The target is a UPF0033 domain-containing protein from Pseudomonadota.

Target sequence: MAEHQLDLRGLKCPLPALRTRRALSSLAAGEVIVVDCTDPMAAIDIPHLIRETGDILAATARDGEVTRFRIRKA

Starting nanobody, numbered sequentially rather than by an antibody scheme: QLQLVESGGGLVQAGGSLRLSCTASGSTELMGWFRQGPGKEREFVAYIWVSDGSTYYADSVKGRFTISRDNAKNTLYLQMNSLKSEDTAVYYCAAVSDDDEEAELVWGKGTRVTVSS

Computed backbone of the complex, before any changes:
Amino acid sequence: MAEHQLDLRGLKCPLPALRTRRALSSLAAGEVIVVDCTDPMAAIDIPHLIRETGDILAATARDGEVTRFRIRKA
Amino acid sequence: QLQLVESGGGLVQAGGSLRLSCTASGSTELMGWFRQGPGKEREFVAYIWVSDGSTYYADSVKGRFTISRDNAKNTLYLQMNSLKSEDTAVYYCAAVSDDDEEAELVWGKGTRVTVSS
Repeated sequence: MAEHQLDLRGLKCPLPALRTRRALSSLAAGEVIVVDCTDPMAAIDIPHLIRETGDILAATARDGEVTRFRIRKA
Repeated sequence: QLQLVESGGGLVQAGGSLRLSCTASGSTELMGWFRQGPGKEREFVAYIWVSDGSTYYADSVKGRFTISRDNAKNTLYLQMNSLKSEDTAVYYCAAVSDDDEEAELVWGKGTRVTVSS
């Protein structure tokens, strides 16, 4: 499965969710996208978005001020 | 150029209700409401996805505010119930055009809401 990267550092609500949703809409089932964010609201927005789209939030990790989401297209 | 025009702000007593409107001049992918209270930074209130109507609310307004959209009129609404003094703010409509590859947020001029006790 292809693994995609999406760098959203510096973007603020609601743009991380919007960019993530756009990227997910182009993925085939089983593909993974890794999304990097610095907006504290992304820790709320991204999980909420993924629940609404029905995709899988496989992992969330923090490295300093960056939050990394690993999302699998369902 | 996408333009947003808000209306519906005013003076209301605590516990009361108001409905804000925002008309967009073009197609949008996402629309939302933000607000800026006196001496505070602009904060998120709610947004709605145009394609499927999915919504998200700030915790401070859940259960009291409802975001909705009339697709035929390209108009966003915010129904505000059980208003509190801390809801006093200038409310801004915001949107992203569905054909804007850069996905930049466009802002309205704002409409003022004052909640008196």

Every structure and binding outcome described here is a computational prediction, and none has been measured.

The first variant puts arginine in place of the binder's Asp52, and predicted binding is essentially unchanged. Asp52 forms a salt bridge with target Arg21, whereas arginine sets a like charge beside it. Elsewhere, binder Tyr47 and Ala103 gain contacts with target Asp45 and Leu18, respectively, while binder Leu30 loses Leu18. The contacts do not clearly explain why charge reversal is tolerated. The starting design remains the current lead.

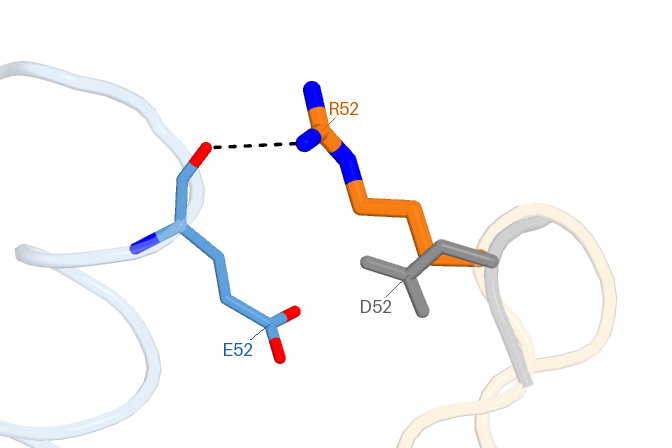
Arginine (orange) in place of binder Asp52 (gray), with the old binder laid onto the new pose and target Glu52 in blue. In every panel, a dashed line is a polar contact in that particular model; the description keeps to bonds found in a majority of the models.

Phenylalanine in place of Trp49 is classed as affinity-enhancing in the prediction. Both rings rest against target Ala17, Leu18 and Arg21. With the smaller one, binder Tyr47 gains packing and a hydrogen bond with target Asp45, and binder Tyr56 reaches target Leu49. A more compact ring may let its neighbors settle closer to the target helices. This variant becomes the current lead.

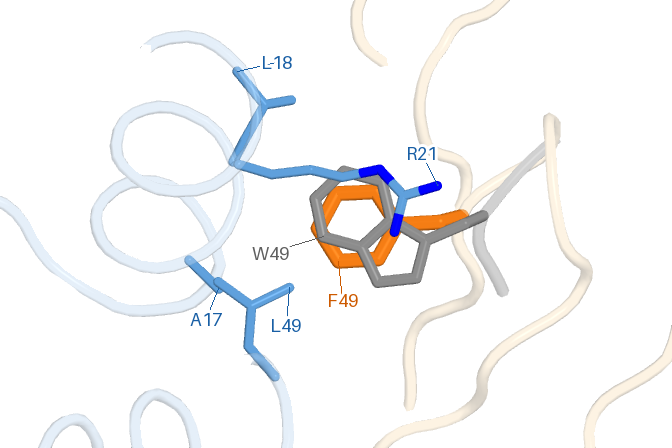
Phenylalanine in place of Trp49, with target Ala17, Leu18, Arg21 and Leu49.

A variant with proline in place of Asp98 and glycine in place of Ala103 is predicted to outperform the current lead. Asp98 has no stable target contact, and proline only grazes target Arg22. Ala103 lies against target Arg19, while glycine brushes Leu15, Leu18, Arg19 and Arg22. Binder Phe49 gains contact with target Leu49, and the Ser97 backbone picks up a hydrogen bond to Arg22. Proline's rigidity and glycine's small size may help seat this binder loop, but neither can be credited alone. Both are carried forward.

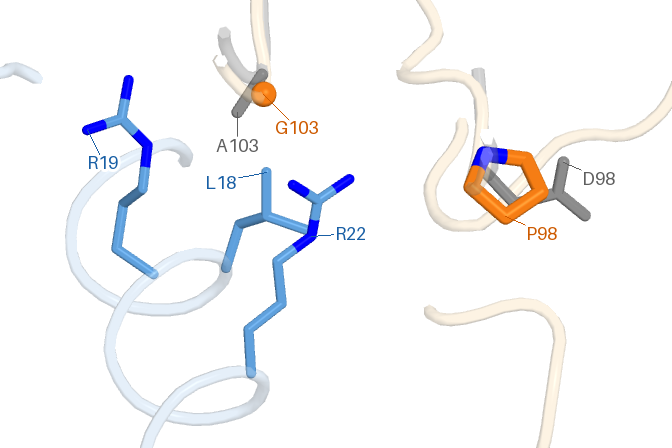
Proline in place of Asp98 and glycine in place of Ala103, with target Leu18, Arg19 and Arg22.

Tyrosine in place of Phe49 makes the binder stick much less tightly in the model. The added hydroxyl hydrogen-bonds to the backbone of target Ala17 and Leu18, but the ring stops packing against Ala17 and Leu49. Binder Tyr47 also loses target Asp45, and binder Ser54 loses target Glu52. Accommodating a polar group on this largely nonpolar patch seems to cost more than the new bonds return. Phe49 stays.

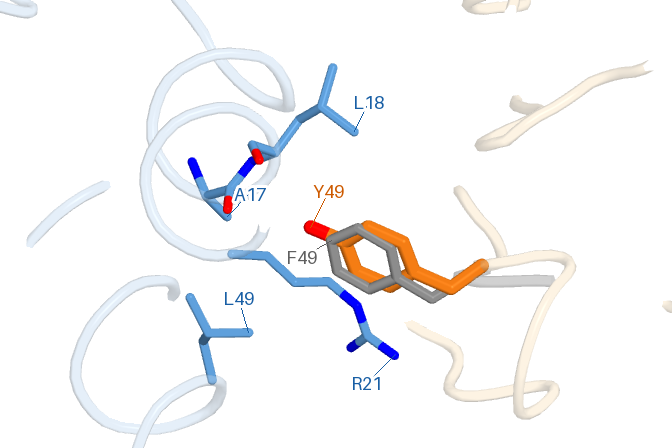
Tyrosine in place of Phe49, with target Ala17, Leu18, Arg21 and Leu49.

With tyrosine in place of Phe49 and leucine in place of Tyr56, predicted binding is far worse than the current lead's. Tyr49 bonds to the backbone of target Leu18 and retains only Arg21 of phenylalanine's packing partners. Leu56 meets target Asp45 instead of His48 and Leu49. Tyr49 is already damaging alone, so the pair shows only that leucine does not rescue it. Neither substitution is kept.

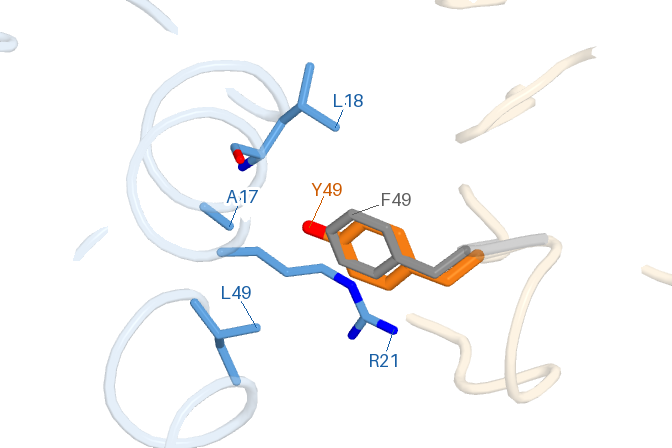
Tyrosine in place of Phe49 in the double variant, with target Ala17, Leu18, Arg21 and Leu49.

For phenylalanine in place of Leu30, the computed call is greatly weakened binding. Leu30 nestles against target Pro14 and Leu18, where a loop runs into a helix. The variant yields no reliable bound arrangement, so its contacts cannot be read. The rigid ring may be too bulky for the space, and leucine is retained.

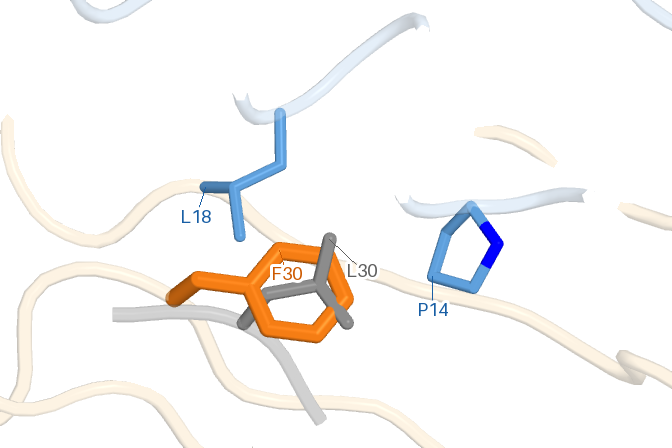
Phenylalanine in place of Leu30, with target Pro14 and Leu18.

Lysine in place of Phe49 is predicted to be strongly affinity-reducing, and the model cannot place this binder with confidence. The substitution removes the ring that covers target Ala17, Leu18, Arg21 and Leu49. A flexible, charged chain is probably a poor match for that mostly hydrophobic surface. The current lead stands.

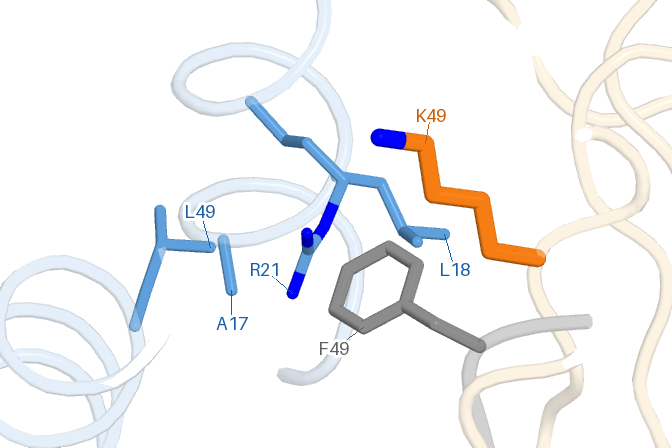
Lysine in place of Phe49, with target Ala17, Leu18, Arg21 and Leu49.

The variant with glutamate in place of Asp52 outperforms the current lead in predicted binding. The salt bridge to target Arg21 persists, and binder Glu29 now forms one with the same arginine, although binder Phe49 loses target Leu49. The longer side chain may let Arg21 sit where both acids can reach it. Glu52 joins the current lead.

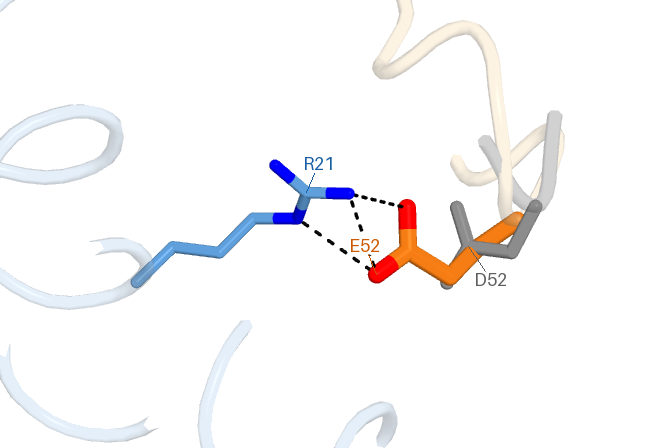
Glutamate in place of Asp52, with target Arg21.

Tyrosine in place of Gly103 is expected to loosen the binder's hold sharply. Glycine only skims target Leu15, Leu18 and Arg22, while tyrosine presses against Leu18, Arg19 and Arg22. However, the backbone hydrogen bonds from binder Glu101 to Arg22 and binder Glu102 to Arg19 disappear. The ring probably props the loop away from the helix, and glycine stays.

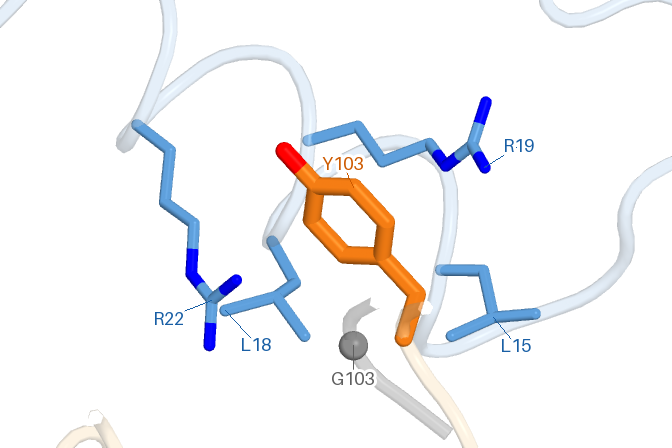
Tyrosine in place of Gly103, with target Leu15, Leu18, Arg19 and Arg22.

With leucine in place of Gly103, modelled binding is also far worse. Leucine adds packing against target Leu18, Arg19 and Arg22, and binder Glu41 gains a salt bridge with target Lys12, yet the Glu101 backbone again loses Arg22. Aromatic and aliphatic side chains fare alike, which suggests that bulk is the problem. The variant is dropped.

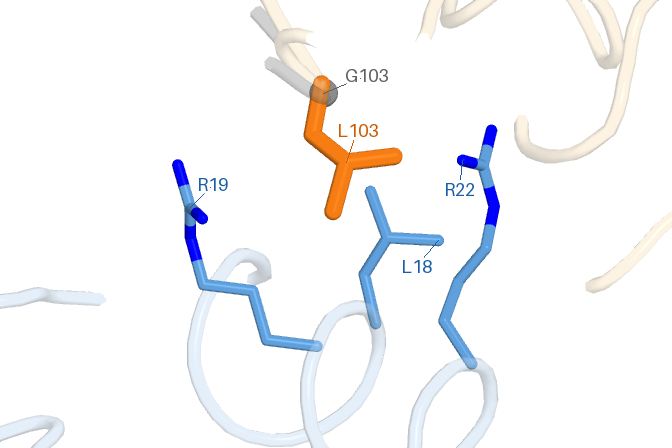
Leucine in place of Gly103, with target Leu18, Arg19 and Arg22.

Threonine in place of Ser97 leaves the computed binding call about the same. Either residue hydrogen-bonds to target Arg22 through its backbone, so an extra methyl group on the side chain plausibly matters little. The current lead keeps serine.

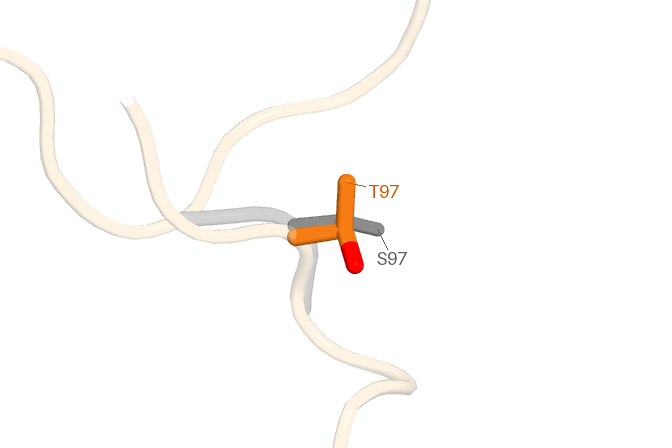
Threonine in place of Ser97, with no target residue near enough to be drawn.

Glutamate in place of Phe49 is classed by the prediction as severely affinity-reducing, with no dependable pose for the complex. Phenylalanine lies across target Ala17, Leu18 and Arg21. An acid could in principle pair with that arginine, but the poor results with both charges suggest that this site needs nonpolar cover. Phe49 is kept.

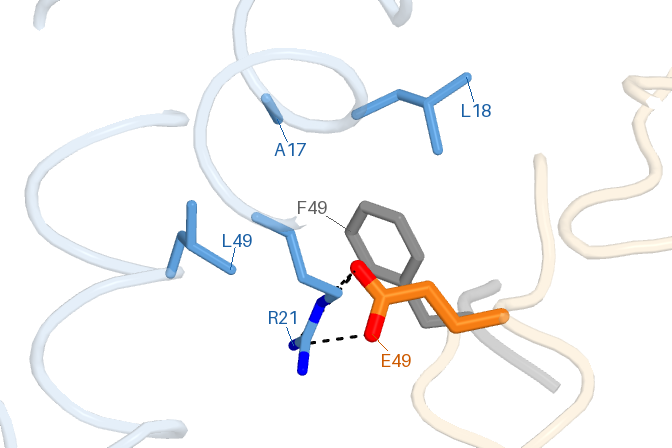
Glutamate in place of Phe49, with target Ala17, Leu18, Arg21 and Leu49.

The variant with glycine in place of binder Glu52 roughly parallels the current lead in predicted binding. Target Arg21 loses its salt bridges with binder Glu52 and Glu29, and glycine hardly reaches it. In exchange, the binder's Ser51 backbone bonds to Arg21 and Phe49 regains target Leu49. These gains may offset the lost charge pairs, making the acid dispensable. Without an improvement, Glu52 remains.

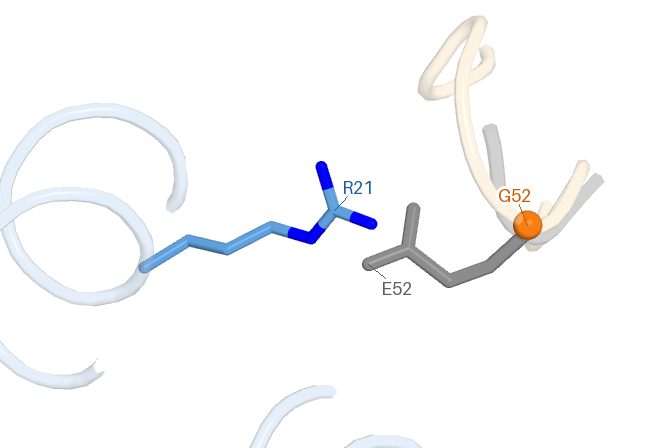
Glycine in place of binder Glu52, with target Arg21.

Methionine in place of Tyr47, together with alanine in place of Asp100, makes the binder stick far less tightly in the prediction. Tyr47 covers target Cys13, Pro14, Ala17 and Asp45 and hydrogen-bonds to that aspartate, while the Asp100 backbone bonds to target Arg22. No trustworthy pose emerges for the variant, and the damage cannot be assigned to either substitution. Both are discarded.

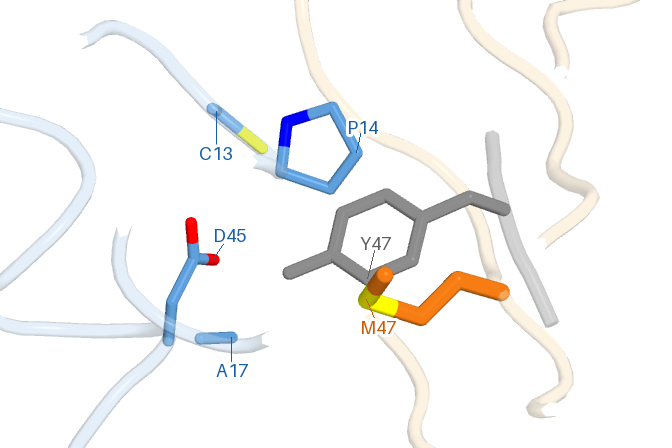
Methionine in place of Tyr47, with target Cys13, Pro14, Ala17 and Asp45.

With isoleucine in place of Phe49, computed binding is much worse. Isoleucine keeps contact with target Arg21 but misses Ala17 and Leu18. The binder also loses the Glu29 salt bridge to Arg21, the Tyr47 contact with Ala17 and the Ser54 contact with target Glu52. Hydrophobicity alone appears insufficient without the reach and flat face of a ring. Phenylalanine stays.

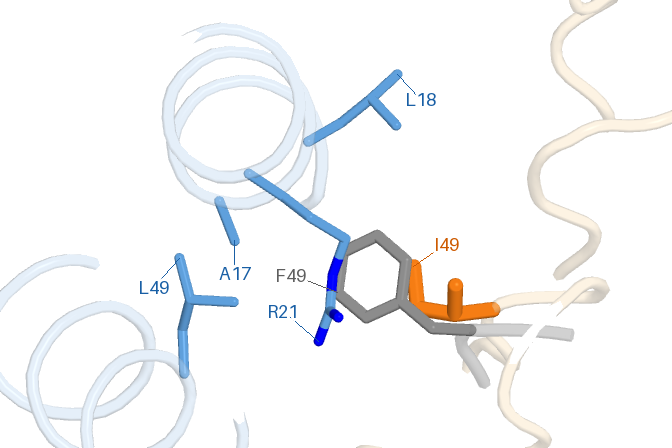
Isoleucine in place of Phe49, with target Ala17, Leu18, Arg21 and Leu49.

For phenylalanine in place of Tyr56, predicted binding is effectively unchanged from the current lead. Both rings lean on target Asp45, His48 and Leu49, and binder Ser54 gains a hydrogen bond to target Glu52. The ring seems to do the work here, with little help from the hydroxyl. Tyr56 is retained.

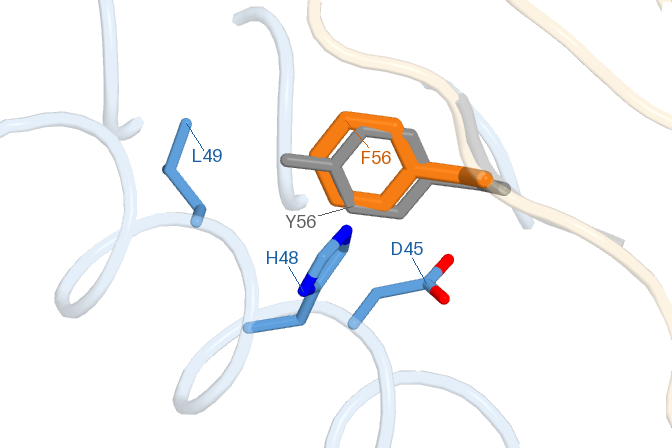
Phenylalanine in place of Tyr56, with target Asp45, His48 and Leu49.

Phenylalanine in place of Tyr47 is predicted to be affinity-enhancing. The ring still covers target Cys13, Pro14 and Ala17 but gives up its packing and hydrogen bond with Asp45, while binder Phe49 recovers target Leu49. That hydrogen bond may not have repaid the cost of stripping water from its partners, or removing the hydroxyl may let the neighboring ring fit better. This variant becomes the current lead.

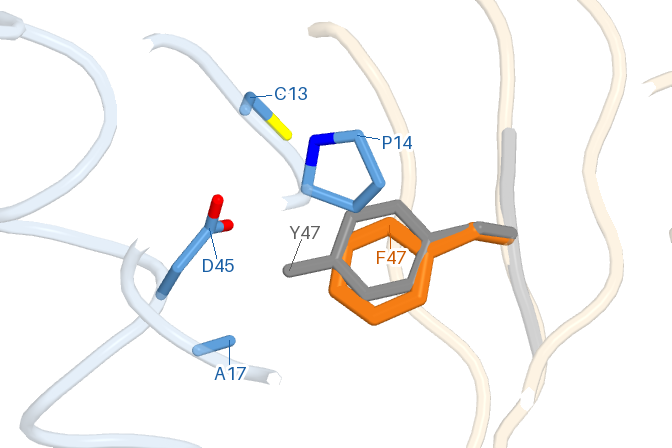
Phenylalanine in place of Tyr47, with target Cys13, Pro14, Ala17 and Asp45.

A variant with isoleucine in place of Leu30 and phenylalanine in place of Ser97 underperforms the current lead by a wide margin in modelled binding. Ile30 holds target Pro14 but loses Leu18. Phe97 preserves the backbone bond to target Arg22, and binder Ser51 gains a hydrogen bond to target Arg21. The lost packing is a plausible cause, though added bulk in the loop cannot be excluded. Neither substitution goes forward.

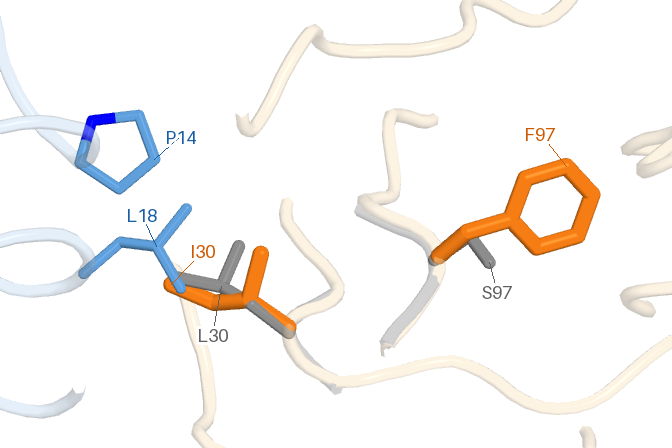
Isoleucine in place of Leu30 and phenylalanine in place of Ser97, with target Pro14 and Leu18.

Tryptophan in place of Phe47 is expected to make the binder hold much less tightly. It touches target Cys13, Pro14 and Ala17 as phenylalanine does, and adds Asp45. The contacts alone do not explain the drop, although the larger ring may crowd the site or shield the aspartate from water. Phe47 stays.

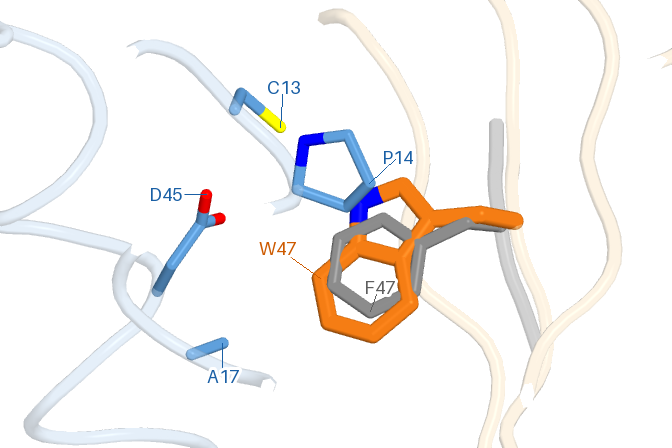
Tryptophan in place of Phe47, with target Cys13, Pro14, Ala17 and Asp45.

The best design overall carries phenylalanine in place of both Tyr47 and Trp49, glutamate in place of Asp52, proline in place of Asp98 and glycine in place of Ala103. Its predicted binding is far better than the starting design's, and its interface is modelled with confidence.

Final sequence: QLQLVESGGGLVQAGGSLRLSCTASGSTELMGWFRQGPGKEREFVAFIFVSEGSTYYADSVKGRFTISRDNAKNTLYLQMNSLKSEDTAVYYCAAVSPDDEEGELVWGKGTRVTVSS

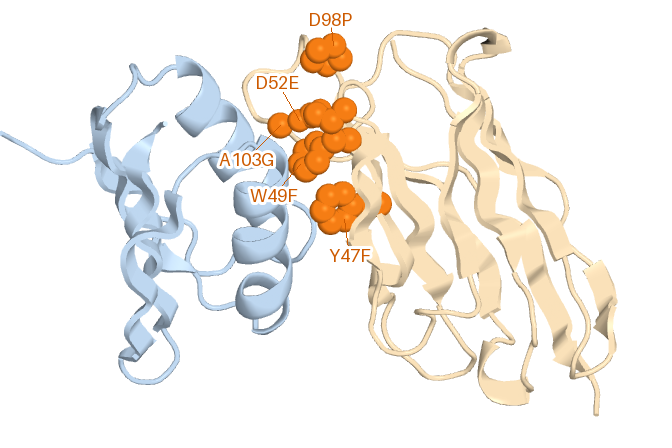
The final complex, with the target in pale blue, the binder in pale orange and the side chains that differ from the start as orange spheres.

Against this target, the predictions favor closely fitted nonpolar side chains over target Cys13, Pro14, Ala17 and Leu18. Phenylalanine is the best residue tried at binder positions 47 and 49, and leucine is worth preserving at 30. At binder position 56, either tyrosine or phenylalanine serves against target Asp45, His48 and Leu49.

Around this core, the favored designs engage the target's arginines. The backbone of binder Ser97, Asp100 and Glu101 bonds to Arg22, and that of Glu102 to Arg19, in a loop that does best with Pro98 and Gly103 together. Binder Glu29 pairs with Arg21 and Arg22. Glutamate at binder position 52 suits Arg21 better than aspartate does, though glycine does about as well as glutamate.

The predictions argue against charge, a hydroxyl or isoleucine at binder position 49, tryptophan at 47, phenylalanine at 30 and bulky side chains at 103. They favor preserving the fit of the rings and the loop's backbone bonds over adding a contact that disturbs either.